The target is a DUF1573 domain-containing protein from Bacteroidales.

Target sequence: MDTIKGIEAIRRAELVTKTGGSFAIAFFPFSRKKQGPDRIKMKVMSGCTCRTPLPHDRFDIDGKHFFLFLDKDQKPKTCYRALIRYIGFSDEDFKLKKVNWYNE

Starting antibody Fv, with heavy and light chains each numbered sequentially: VH: EVQLVQSGAEVKKPGESLRISCKGSGYTFTFYYITWVRQMPGKGLEWMGRIDAEDFKTNYSPSFQGHVTISADKSISTAYLQWSSLKASDTAMYYCARAIHGGYPYLEYWGQGTLVTVSS VL: DIQMTQSPSSLSASVGDRVTITCRASQSIGNYLNWYQQKPGKAPKLLIYAASILQSGVPSRFSGSGSGTDFTLTISSLQPEDFATYYCQQTYRRTLWTFGQGTKVEIK

This is the structural model for those sequences.
């Protein structure tokens, strides 16, 4: 399985969004209202695209710690960047890459 | 390698049921829609409908709504097109094709087609 | 529903000719227009998506243009292997992707 640096994964997701593509993402959920086992279960979503903050988002959610995206049905989603485990891009048939969050 | 392999040709009589299949390989089946397209002899392409391979939501062209059923089994990466009661006018070539979830929609990969002949 | 009308229904041309096929939508569809090539007995092949973006592996003699309601597929120098039927397809409606009726290109 190929790997990708976390910063590059974000940039590639933004690029594929701008060029009419989408991405698949596997991450552990983040939610201030979430309870029970869903918080520990990895989610996999396909057909995702990058977004900007929406008027109803919490004002602190668009910082460098969060990743803002839309699901395949255009519904807003948010995850913690450090909790992204895998990503795949539509120009590569969504072949998943392992995300590594390394600093130099 | 991405492939969509369809079931073989069928010869049927009016009133019979039929289910034809489209098996995907070489990719993550649940990240795509499977689309069905009809082509009557000597005629053009007709978009019949699609299924989301992840959640099984379907959308049908109005011309085919209620006449056919599109379904899928993600454990074997296979989509289906089904008739409960065939008519002679169902004689056609049927193609499956995949489209990505999200992004710009197009049909890049197609199955080889399944010829269905319905005659008395 | 969005209707897609192609012109001409058929044409004959010689190898080396410039061939132009048009597609008109019954309402504006932005750039949500794809072109497909189909040879007899074969599945369709994607040529162009988003009105003008050439699919990987498609010869550069194929090009697409237009937006809104009027779209054009051009073959700059027709080759013997370009004998086929060509279809446009709108994808503006997320849940109903309509094809045009097709244009048959015959090589003399």
């Amino acid at each position: 399985m190929d790997t990708i640096k976390g910063i590059e994964a974000i940039r590639r997701a933004e690029l594929v969004t701008k060029t009419g593509g989408s991405f698949a993402i596997a991450f552990f959920p983040f939610s201030r209202k979430k309870q029970g086992p869903d918080r520990i279960k990895m989610k996999v979503m396909s057909g995702c695209t990058c977004r900007t903050p929406l008027p109803h988002d919490r004002f602190d959610i668009d910082g460098k710690h969060f990743f803002l995206f839309l699901d395949k049905d255009q519904k807003p989603k948010t995850c913690y960047r450090a909790l992204i485990r895998y990503i795949g891009f539509s120009d590569e048939d969504f072949k998943l890459k392992k995300v590594n969050w390394y600093n130099e | 390698e991405v492939q969509l392999v369809q079931s073989g040709a069928e010869v049927k009589k009016p009133g019979e049921s039929l289910r034809i299949s489209c098996k995907g390989s070489g990719y993550t089946f649940t990240f795509y829609y499977i689309t069905w397209v009809r082509q009557m002899p000597g005629k053009g392409l007709e978009w019949m409908g699609r299924i989301d391979a992840e959640d099984f939501k379907t959308n049908y062209s109005p011309s085919f709504q209620g006449h056919v059923t599109i379904s899928a089994d993600k454990s074997i990466s296979t989509a289906y097109l089904q008739w409960s009661s065939l008519k002679a006018s169902d004689t056609a070539m049927y193609y499956c094709a995949r489209a990505i979830h999200g992004g710009y929609p197009y049909l890049e990969y197609w199955g080889q087609g399944t010829l269905v002949t319905v005659s008395s | 529903d969005i209707q897609m009308t192609q012109s001409p229904s058929s044409l004959s041309a010689s190898v080396g000719d410039r061939v132009t096929i048009t597609c008109r939508a019954s309402q504006s569809i932005g750039n949500y227009l794809n072109w497909y090539q189909q040879k007899p007995g074969k599945a369709p092949k994607l040529l162009i998506y988003a009105a003008s973006i050439l699919q990987s592996g498609v010869p550069s003699r194929f090009s697409g243009s237009g937006s809104g309601t009027d779209f054009t597929l051009t073959i700059s120098s027709l080759q013997p292997e370009d004998f086929a039927t060509y279809y446009c397809q709108q994808t503006y409606r997320r849940t109903l992707w309509t094809f045009g009726q097709g244009t048959k290109v015959e090589i003399k």

Every structure and every effect on binding described here is predicted by computation, not measured.

## Variant 1: heavy Y32F and D52Y

Heavy Y32F and D52Y together decrease predicted affinity sharply. In the starting design, which is the first reference, heavy Tyr32 lies against target Phe94 and hydrogen-bonds to the backbone of target Asp93, while heavy Asp52 forms a salt bridge with target Lys72. Phenylalanine lacks the tyrosine hydroxyl, and tyrosine at 52 trades a compact anion for a bulky neutral ring. Either change could be costly, but the variant has no reliable pose in which to examine them.

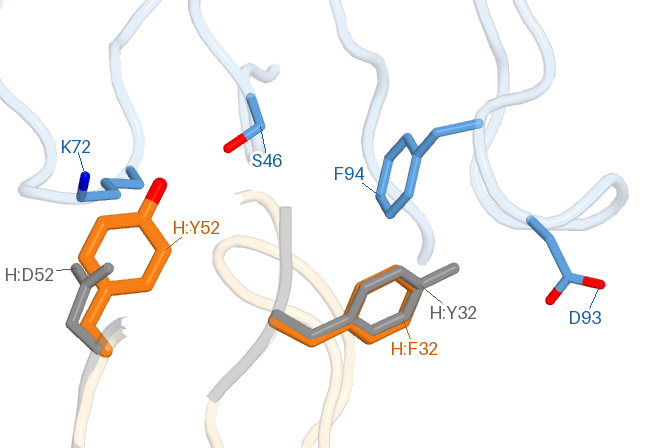
Heavy Y32F and D52Y laid onto the reference pose near target Ser46, Lys72, Asp93 and Phe94, with old side chains gray, new ones orange and target residues blue. In every panel, a dashed line is a polar contact in that particular model; a bond that most other predictions lack is treated as absent in the text.

## Variant 2: heavy E108A and light Y92K

With heavy E108A and light Y92K, predicted affinity is essentially unchanged. Both positions lie in the third complementarity-determining region (CDR) of their chains, yet neither makes a lasting contact with the target before or after replacement. That probably explains why these changes of charge are tolerated. The reference stays.

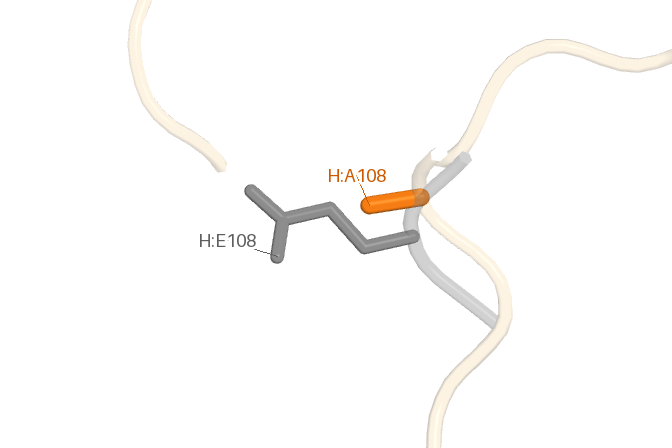
Heavy E108A, with no target residue near enough to be drawn.

## Variant 3: heavy A99S and H101K

Pairing heavy A99S with H101K leaves predicted affinity about level. Heavy position 99 has no stable target contact as either alanine or serine. Heavy Lys101 preserves much of what histidine does: a backbone hydrogen bond to target Ser22, a hydrogen bond to target Ser46 and packing against target Lys72. Packing on Ser46 is lost, while heavy Asp52 gains packing on Lys72 and heavy Lys57 pairs with target Asp73. Losses and gains may roughly cancel, and neither replacement is kept.

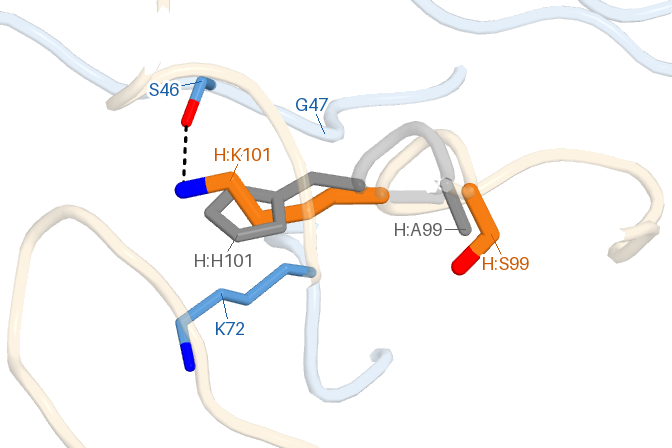
Heavy H101K and A99S, with target Ser46, Gly47 and Lys72.

## Variant 4: heavy G103Q and Y104T

Predicted affinity decreases when heavy G103Q is combined with Y104T. In the reference, heavy Gly103 in CDR-H3 only brushes the target loop from Gly20 to Ser22, and heavy Tyr104 rests on target Gly20, joined to it by a backbone-to-backbone hydrogen bond.

The new Gln103 hydrogen-bonds to the backbone of target Thr17 and Gly21 and packs against target Gly20 and Thr49. Thr104 still hydrogen-bonds to the Gly20 backbone but no longer packs there. The added contacts bring no net benefit, perhaps because the loop needs the flexibility of glycine, or because threonine is too short to cover Gly20.

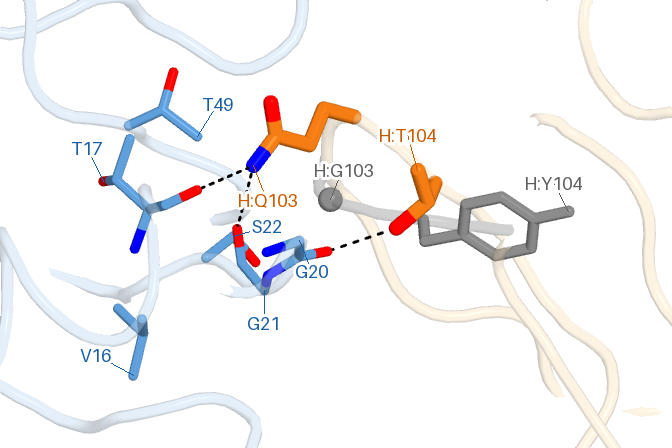
Heavy G103Q and Y104T, with target Val16, Thr17, Gly20, Gly21, Ser22 and Thr49.

## Variant 5: light I53R

Light I53R alone causes a large decrease in predicted affinity. Light Ile53, in CDR-L2, has no persistent contact with the target, and the arginine variant cannot be placed with confidence. A long cation replaces a branched hydrophobic side chain, but the contacts do not explain why the effect is so great.

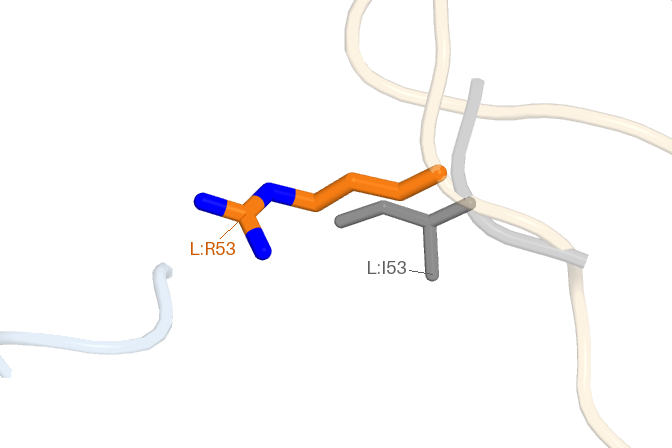
Light I53R, with no target residue within drawing range.

## Variant 6: heavy E54D

The replacement heavy E54D decreases predicted affinity. Heavy Glu54 joins Asp52 and Asp55 of CDR-H2 in forming salt bridges with target Lys72. Aspartate has the same charge but is one methylene shorter, and it only grazes the lysine. The likely cause is reach: even a conservative replacement can leave a carboxylate too far from its partner.

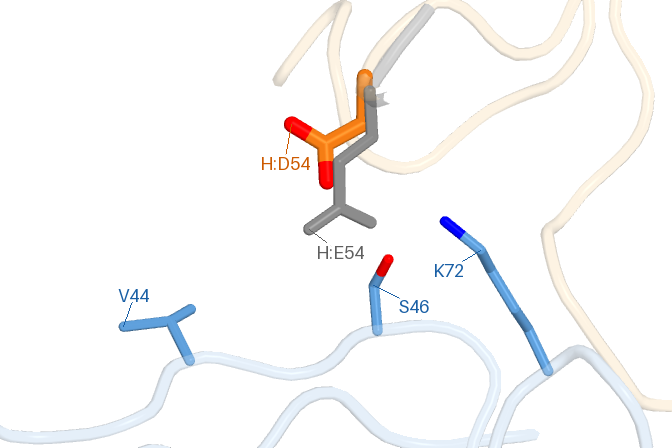
Heavy E54D, with target Val44, Ser46 and Lys72.

## Variant 7: heavy E108D

Predicted affinity increases with heavy E108D. Heavy Glu108 has no regular target contact, whereas Asp108 sits near target Asp93, a pairing of like charges that would ordinarily be unfavorable. The contacts therefore do not account for the gain. An indirect effect on the base of CDR-H3 is conceivable, but remains a guess. This variant becomes the reference, and Asp108 is carried forward.

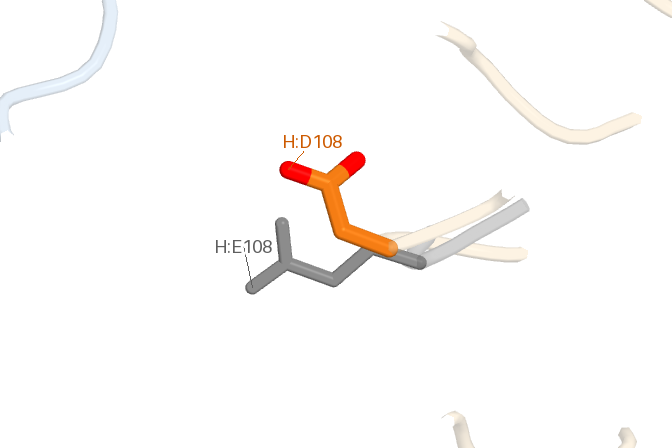
Heavy E108D, with no target residue close enough to appear.

## Variant 8: heavy H101K and light I53R

On the new reference, heavy H101K with light I53R decreases predicted affinity. Heavy Lys101 retains the hydrogen bonds to target Ser22 and Ser46 but loses the histidine's packing on Ser46 and Lys72, although heavy Asp52 gains packing on Lys72. Light Ile53 just touches target Thr19 in this reference; Arg53 packs against it and hydrogen-bonds to its backbone.

Arginine can thus be accommodated in this setting, yet both variants carrying it fare worse than their references. The loss here cannot be assigned to either replacement alone.

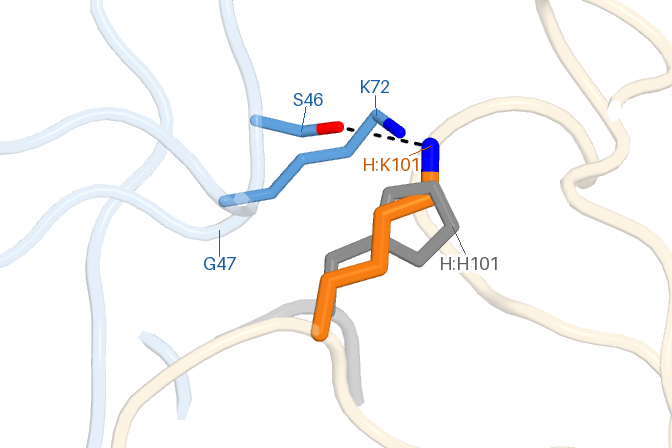
Heavy H101K, with target Ser46, Gly47 and Lys72.

## Variant 9: heavy F31I and Y104F

A steep decrease in predicted affinity follows heavy F31I and Y104F. In the reference, heavy Phe31 of CDR-H1 covers a largely nonpolar patch formed by target Ala24, Val44, Ser46 and Phe94. Isoleucine is hydrophobic too, but smaller and branched, and may not span the same surface. At heavy 104, phenylalanine keeps the ring that lies on target Gly20 and omits only the hydroxyl. Chemistry points more toward position 31, though the replacements are not separated and no dependable pose emerges.

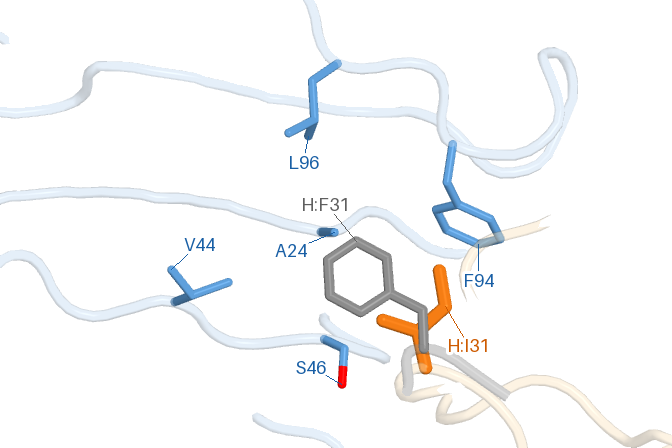
Heavy F31I, with target Ala24, Val44, Ser46, Phe94 and Leu96.

## Variant 10: heavy Y32F and D52A

Heavy Y32F, now paired with D52A, decreases predicted affinity greatly. In this reference heavy Tyr32 packs against target Phe94 without its earlier hydrogen bond, and heavy Asp52 still pairs with target Lys72. The variant's pose is uncertain.

Since alanine is small, excess bulk at 52 cannot explain both this result and variant 1. Loss of the negative charge could, but both variants also carry Y32F, which remains an alternative cause.

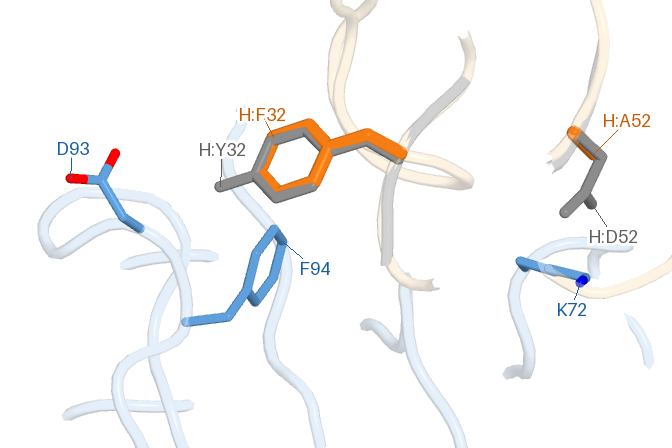
Heavy Y32F and D52A laid onto the reference pose, with target Lys72, Asp93 and Phe94.

## Variant 11: heavy H101K and Y104F

Combining heavy H101K and Y104F decreases predicted affinity. Heavy Lys101 reproduces the histidine's contacts with target Ser22, Ser46 and Lys72, and heavy Phe104 keeps both the backbone hydrogen bond and the packing at target Gly20. Heavy Phe31 even gains contact with target Leu96. These contacts leave the decrease unexplained. Still, Phe104 is compatible with the pose here, which adds to the suspicion on F31I in variant 9.

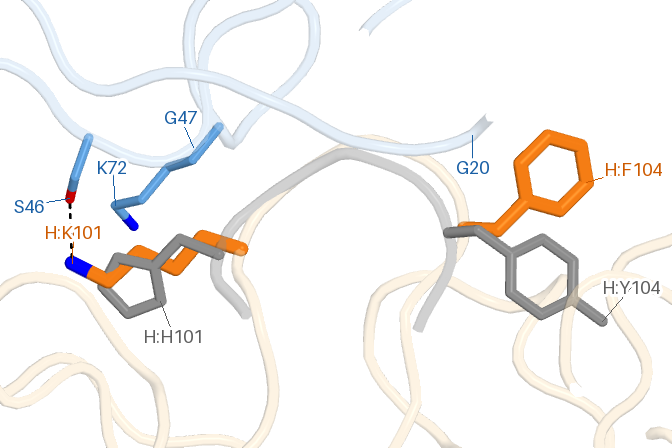
Heavy H101K and Y104F, with target Gly20, Ser46, Gly47 and Lys72.

## Variant 12: heavy Y32L and Y109K

With heavy Y32L and Y109K, predicted affinity decreases by a wide margin. Heavy Leu32 fails to maintain the tyrosine's packing on target Phe94. Heavy Tyr109 skims target Asp93, but Lys109 forms no lasting contact despite its complementary charge. Heavy Ile100 also loses its packing on target Ser90, while heavy Val2 comes against Asp93. A looser fit along this target loop is a plausible cause, to which either replacement may contribute.

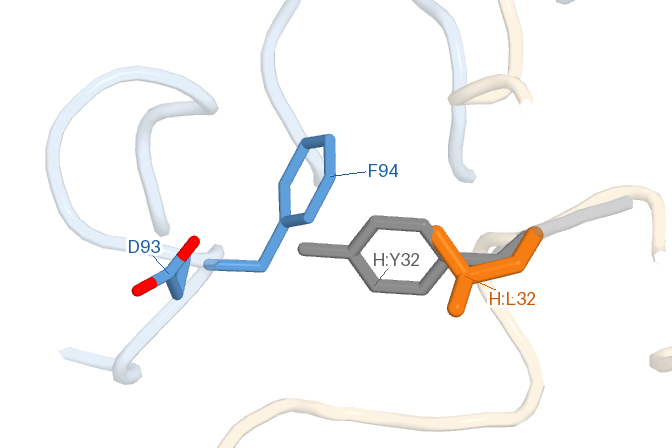
Heavy Y32L, with target Asp93 and Phe94.

## Variant 13: heavy G103H and light R94Q

Heavy G103H together with light R94Q produces a large decrease in predicted affinity. Heavy Gly103 lightly touches target Gly20, Gly21, Ser22 and Thr49; histidine makes only glancing contact with target Thr49 and Gln74. Next door, heavy Tyr104 loses its backbone hydrogen bond to Gly20. Light Arg94 hydrogen-bonds to the backbone of target Lys72, a link that the shorter, neutral glutamine does not sustain.

As in variant 4, a side chain at heavy 103 accompanies a poorer result, suggesting that glycine suits this loop, though it is again not the only change.

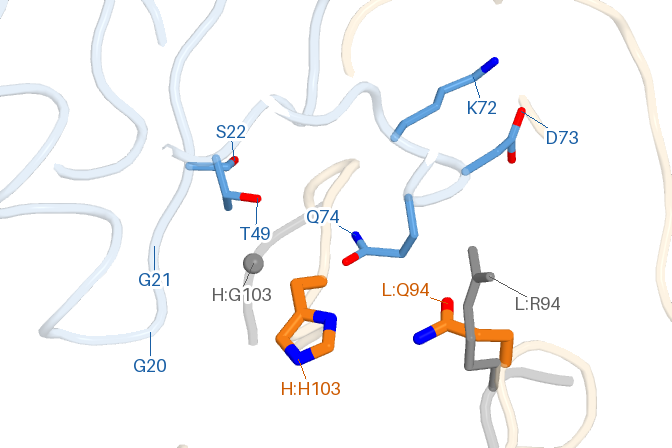
Heavy G103H and light R94Q, with target Gly20 to Ser22, Thr49 and Lys72 to Gln74.

## Variant 14: heavy F56S and Y104K

Heavy F56S and Y104K together increase predicted affinity. Heavy position 56, in CDR-H2, has no sustained target contact as phenylalanine or serine. Heavy Lys104 keeps the backbone hydrogen bond and the packing at target Gly20, and heavy Ile100 gains packing on target Gly21.

An aromatic ring is evidently dispensable at 104: the backbone supplies the hydrogen bond, and the methylenes of lysine can presumably lie along the glycine. A closer fit to this target loop may help, but neither replacement can be credited alone. Both join Asp108 in the new reference.

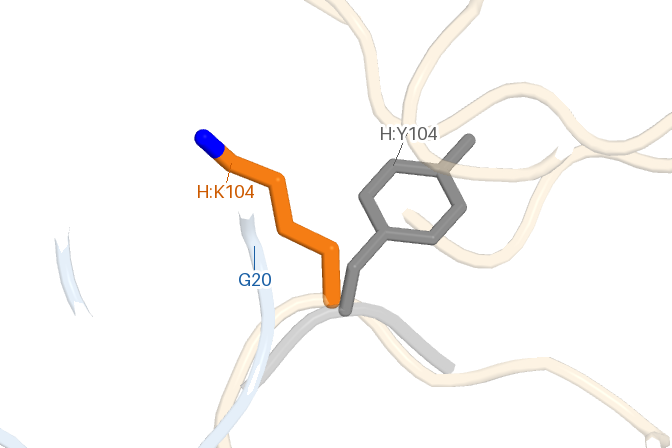
Heavy Y104K, with target Gly20.

## Variant 15: heavy F31L and D108L

Predicted affinity decreases steeply with heavy F31L and D108L. Heavy Leu31 keeps contact with target Phe94 but gives up Ala24, Val44 and Ser46, supporting the idea that this patch needs a broad ring. Heavy Leu108 removes the like-charge pairing with target Asp93 and makes no stable contact, but it also undoes the favorable replacement of variant 7. A hydrogen bond from heavy Tyr32 to Asp93 and new packing of light Arg94 on target Asp73 and Gln74 do not compensate.

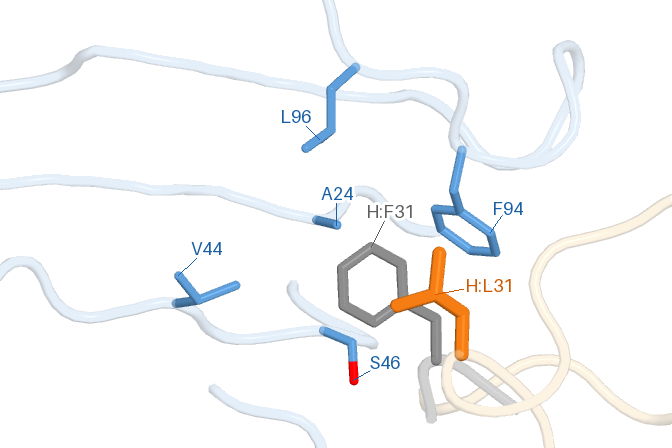
Heavy F31L, with target Ala24, Val44, Ser46, Phe94 and Leu96.

## Variant 16: heavy G102D

On its own, heavy G102D greatly decreases predicted affinity. Heavy Gly102 lies in slight contact with target Ser22, Gly47 and Lys72. Aspartate might seem a natural partner for the lysine, yet the variant yields no trustworthy pose. There may be no room for a side chain here, or the loop may need a backbone conformation that glycine adopts most easily.

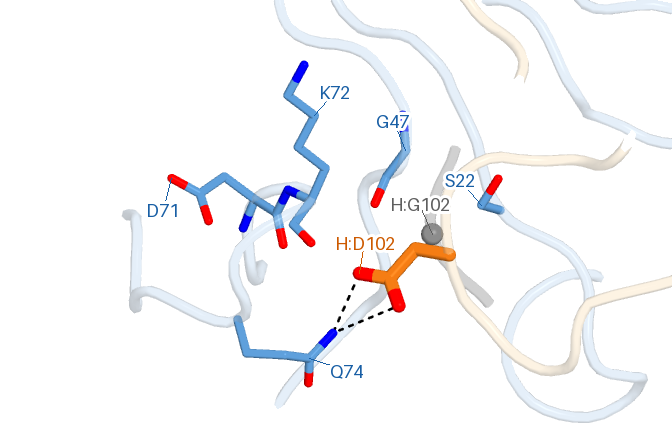
Heavy G102D, with target Ser22, Gly47, Asp71, Lys72 and Gln74.

## The resulting design

The best design is variant 14, which carries heavy F56S, Y104K and E108D. Its modelled interface is confident, and its predicted affinity is far higher than that of the starting design.

Final sequence: VH: EVQLVQSGAEVKKPGESLRISCKGSGYTFTFYYITWVRQMPGKGLEWMGRIDAEDSKTNYSPSFQGHVTISADKSISTAYLQWSSLKASDTAMYYCARAIHGGKPYLDYWGQGTLVTVSS VL: DIQMTQSPSSLSASVGDRVTITCRASQSIGNYLNWYQQKPGKAPKLLIYAASILQSGVPSRFSGSGSGTDFTLTISSLQPEDFATYYCQQTYRRTLWTFGQGTKVEIK

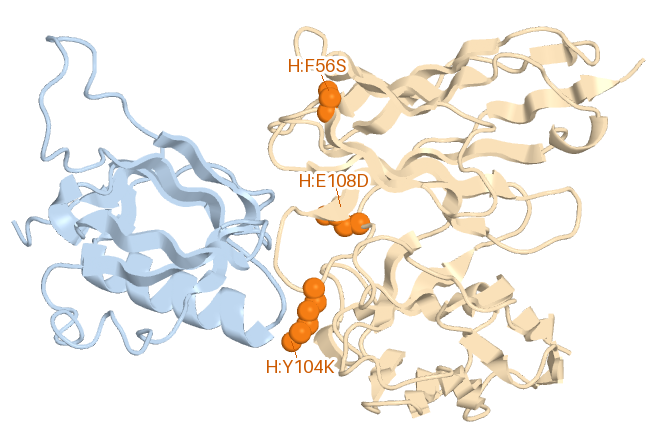
The whole final complex, with the target pale blue, the binder pale orange and side chains that differ from the start as orange spheres.

## What the predictions favor

Around target Phe94, the predictions favor aromatic residues: heavy Phe31, which also spans target Ala24, Val44 and Ser46, and heavy Tyr32, supported by hydrophobic Ile100 against target Gly21, Ser90 and Phe94.

Target Lys72 calls for carboxylates within reach. Heavy Asp52 and Asp55 form its salt bridges in the final design, and glutamate is preferred to aspartate at heavy 54, although that bridge is no longer evident. Heavy Arg98 pairs with target Asp93, and light Arg94 with target Asp73. Aspartate is favored at heavy 108 for reasons the contacts do not reveal.

Along target Gly20 to Ser22, the favored CDR-H3 hydrogen-bonds through its backbone. It keeps histidine at 101, which also engages target Ser46, glycines at 102 and 103, and a side chain at 104 long enough to rest on Gly20, with lysine in the best design.

The predictions most directly disfavor heavy G102D, heavy E54D and light I53R. With less certainty, because they occur only in pairs of replacements, they also argue against aliphatic residues at heavy 31 or 32, loss of charge at heavy 52 or light 94, and larger residues at heavy 103.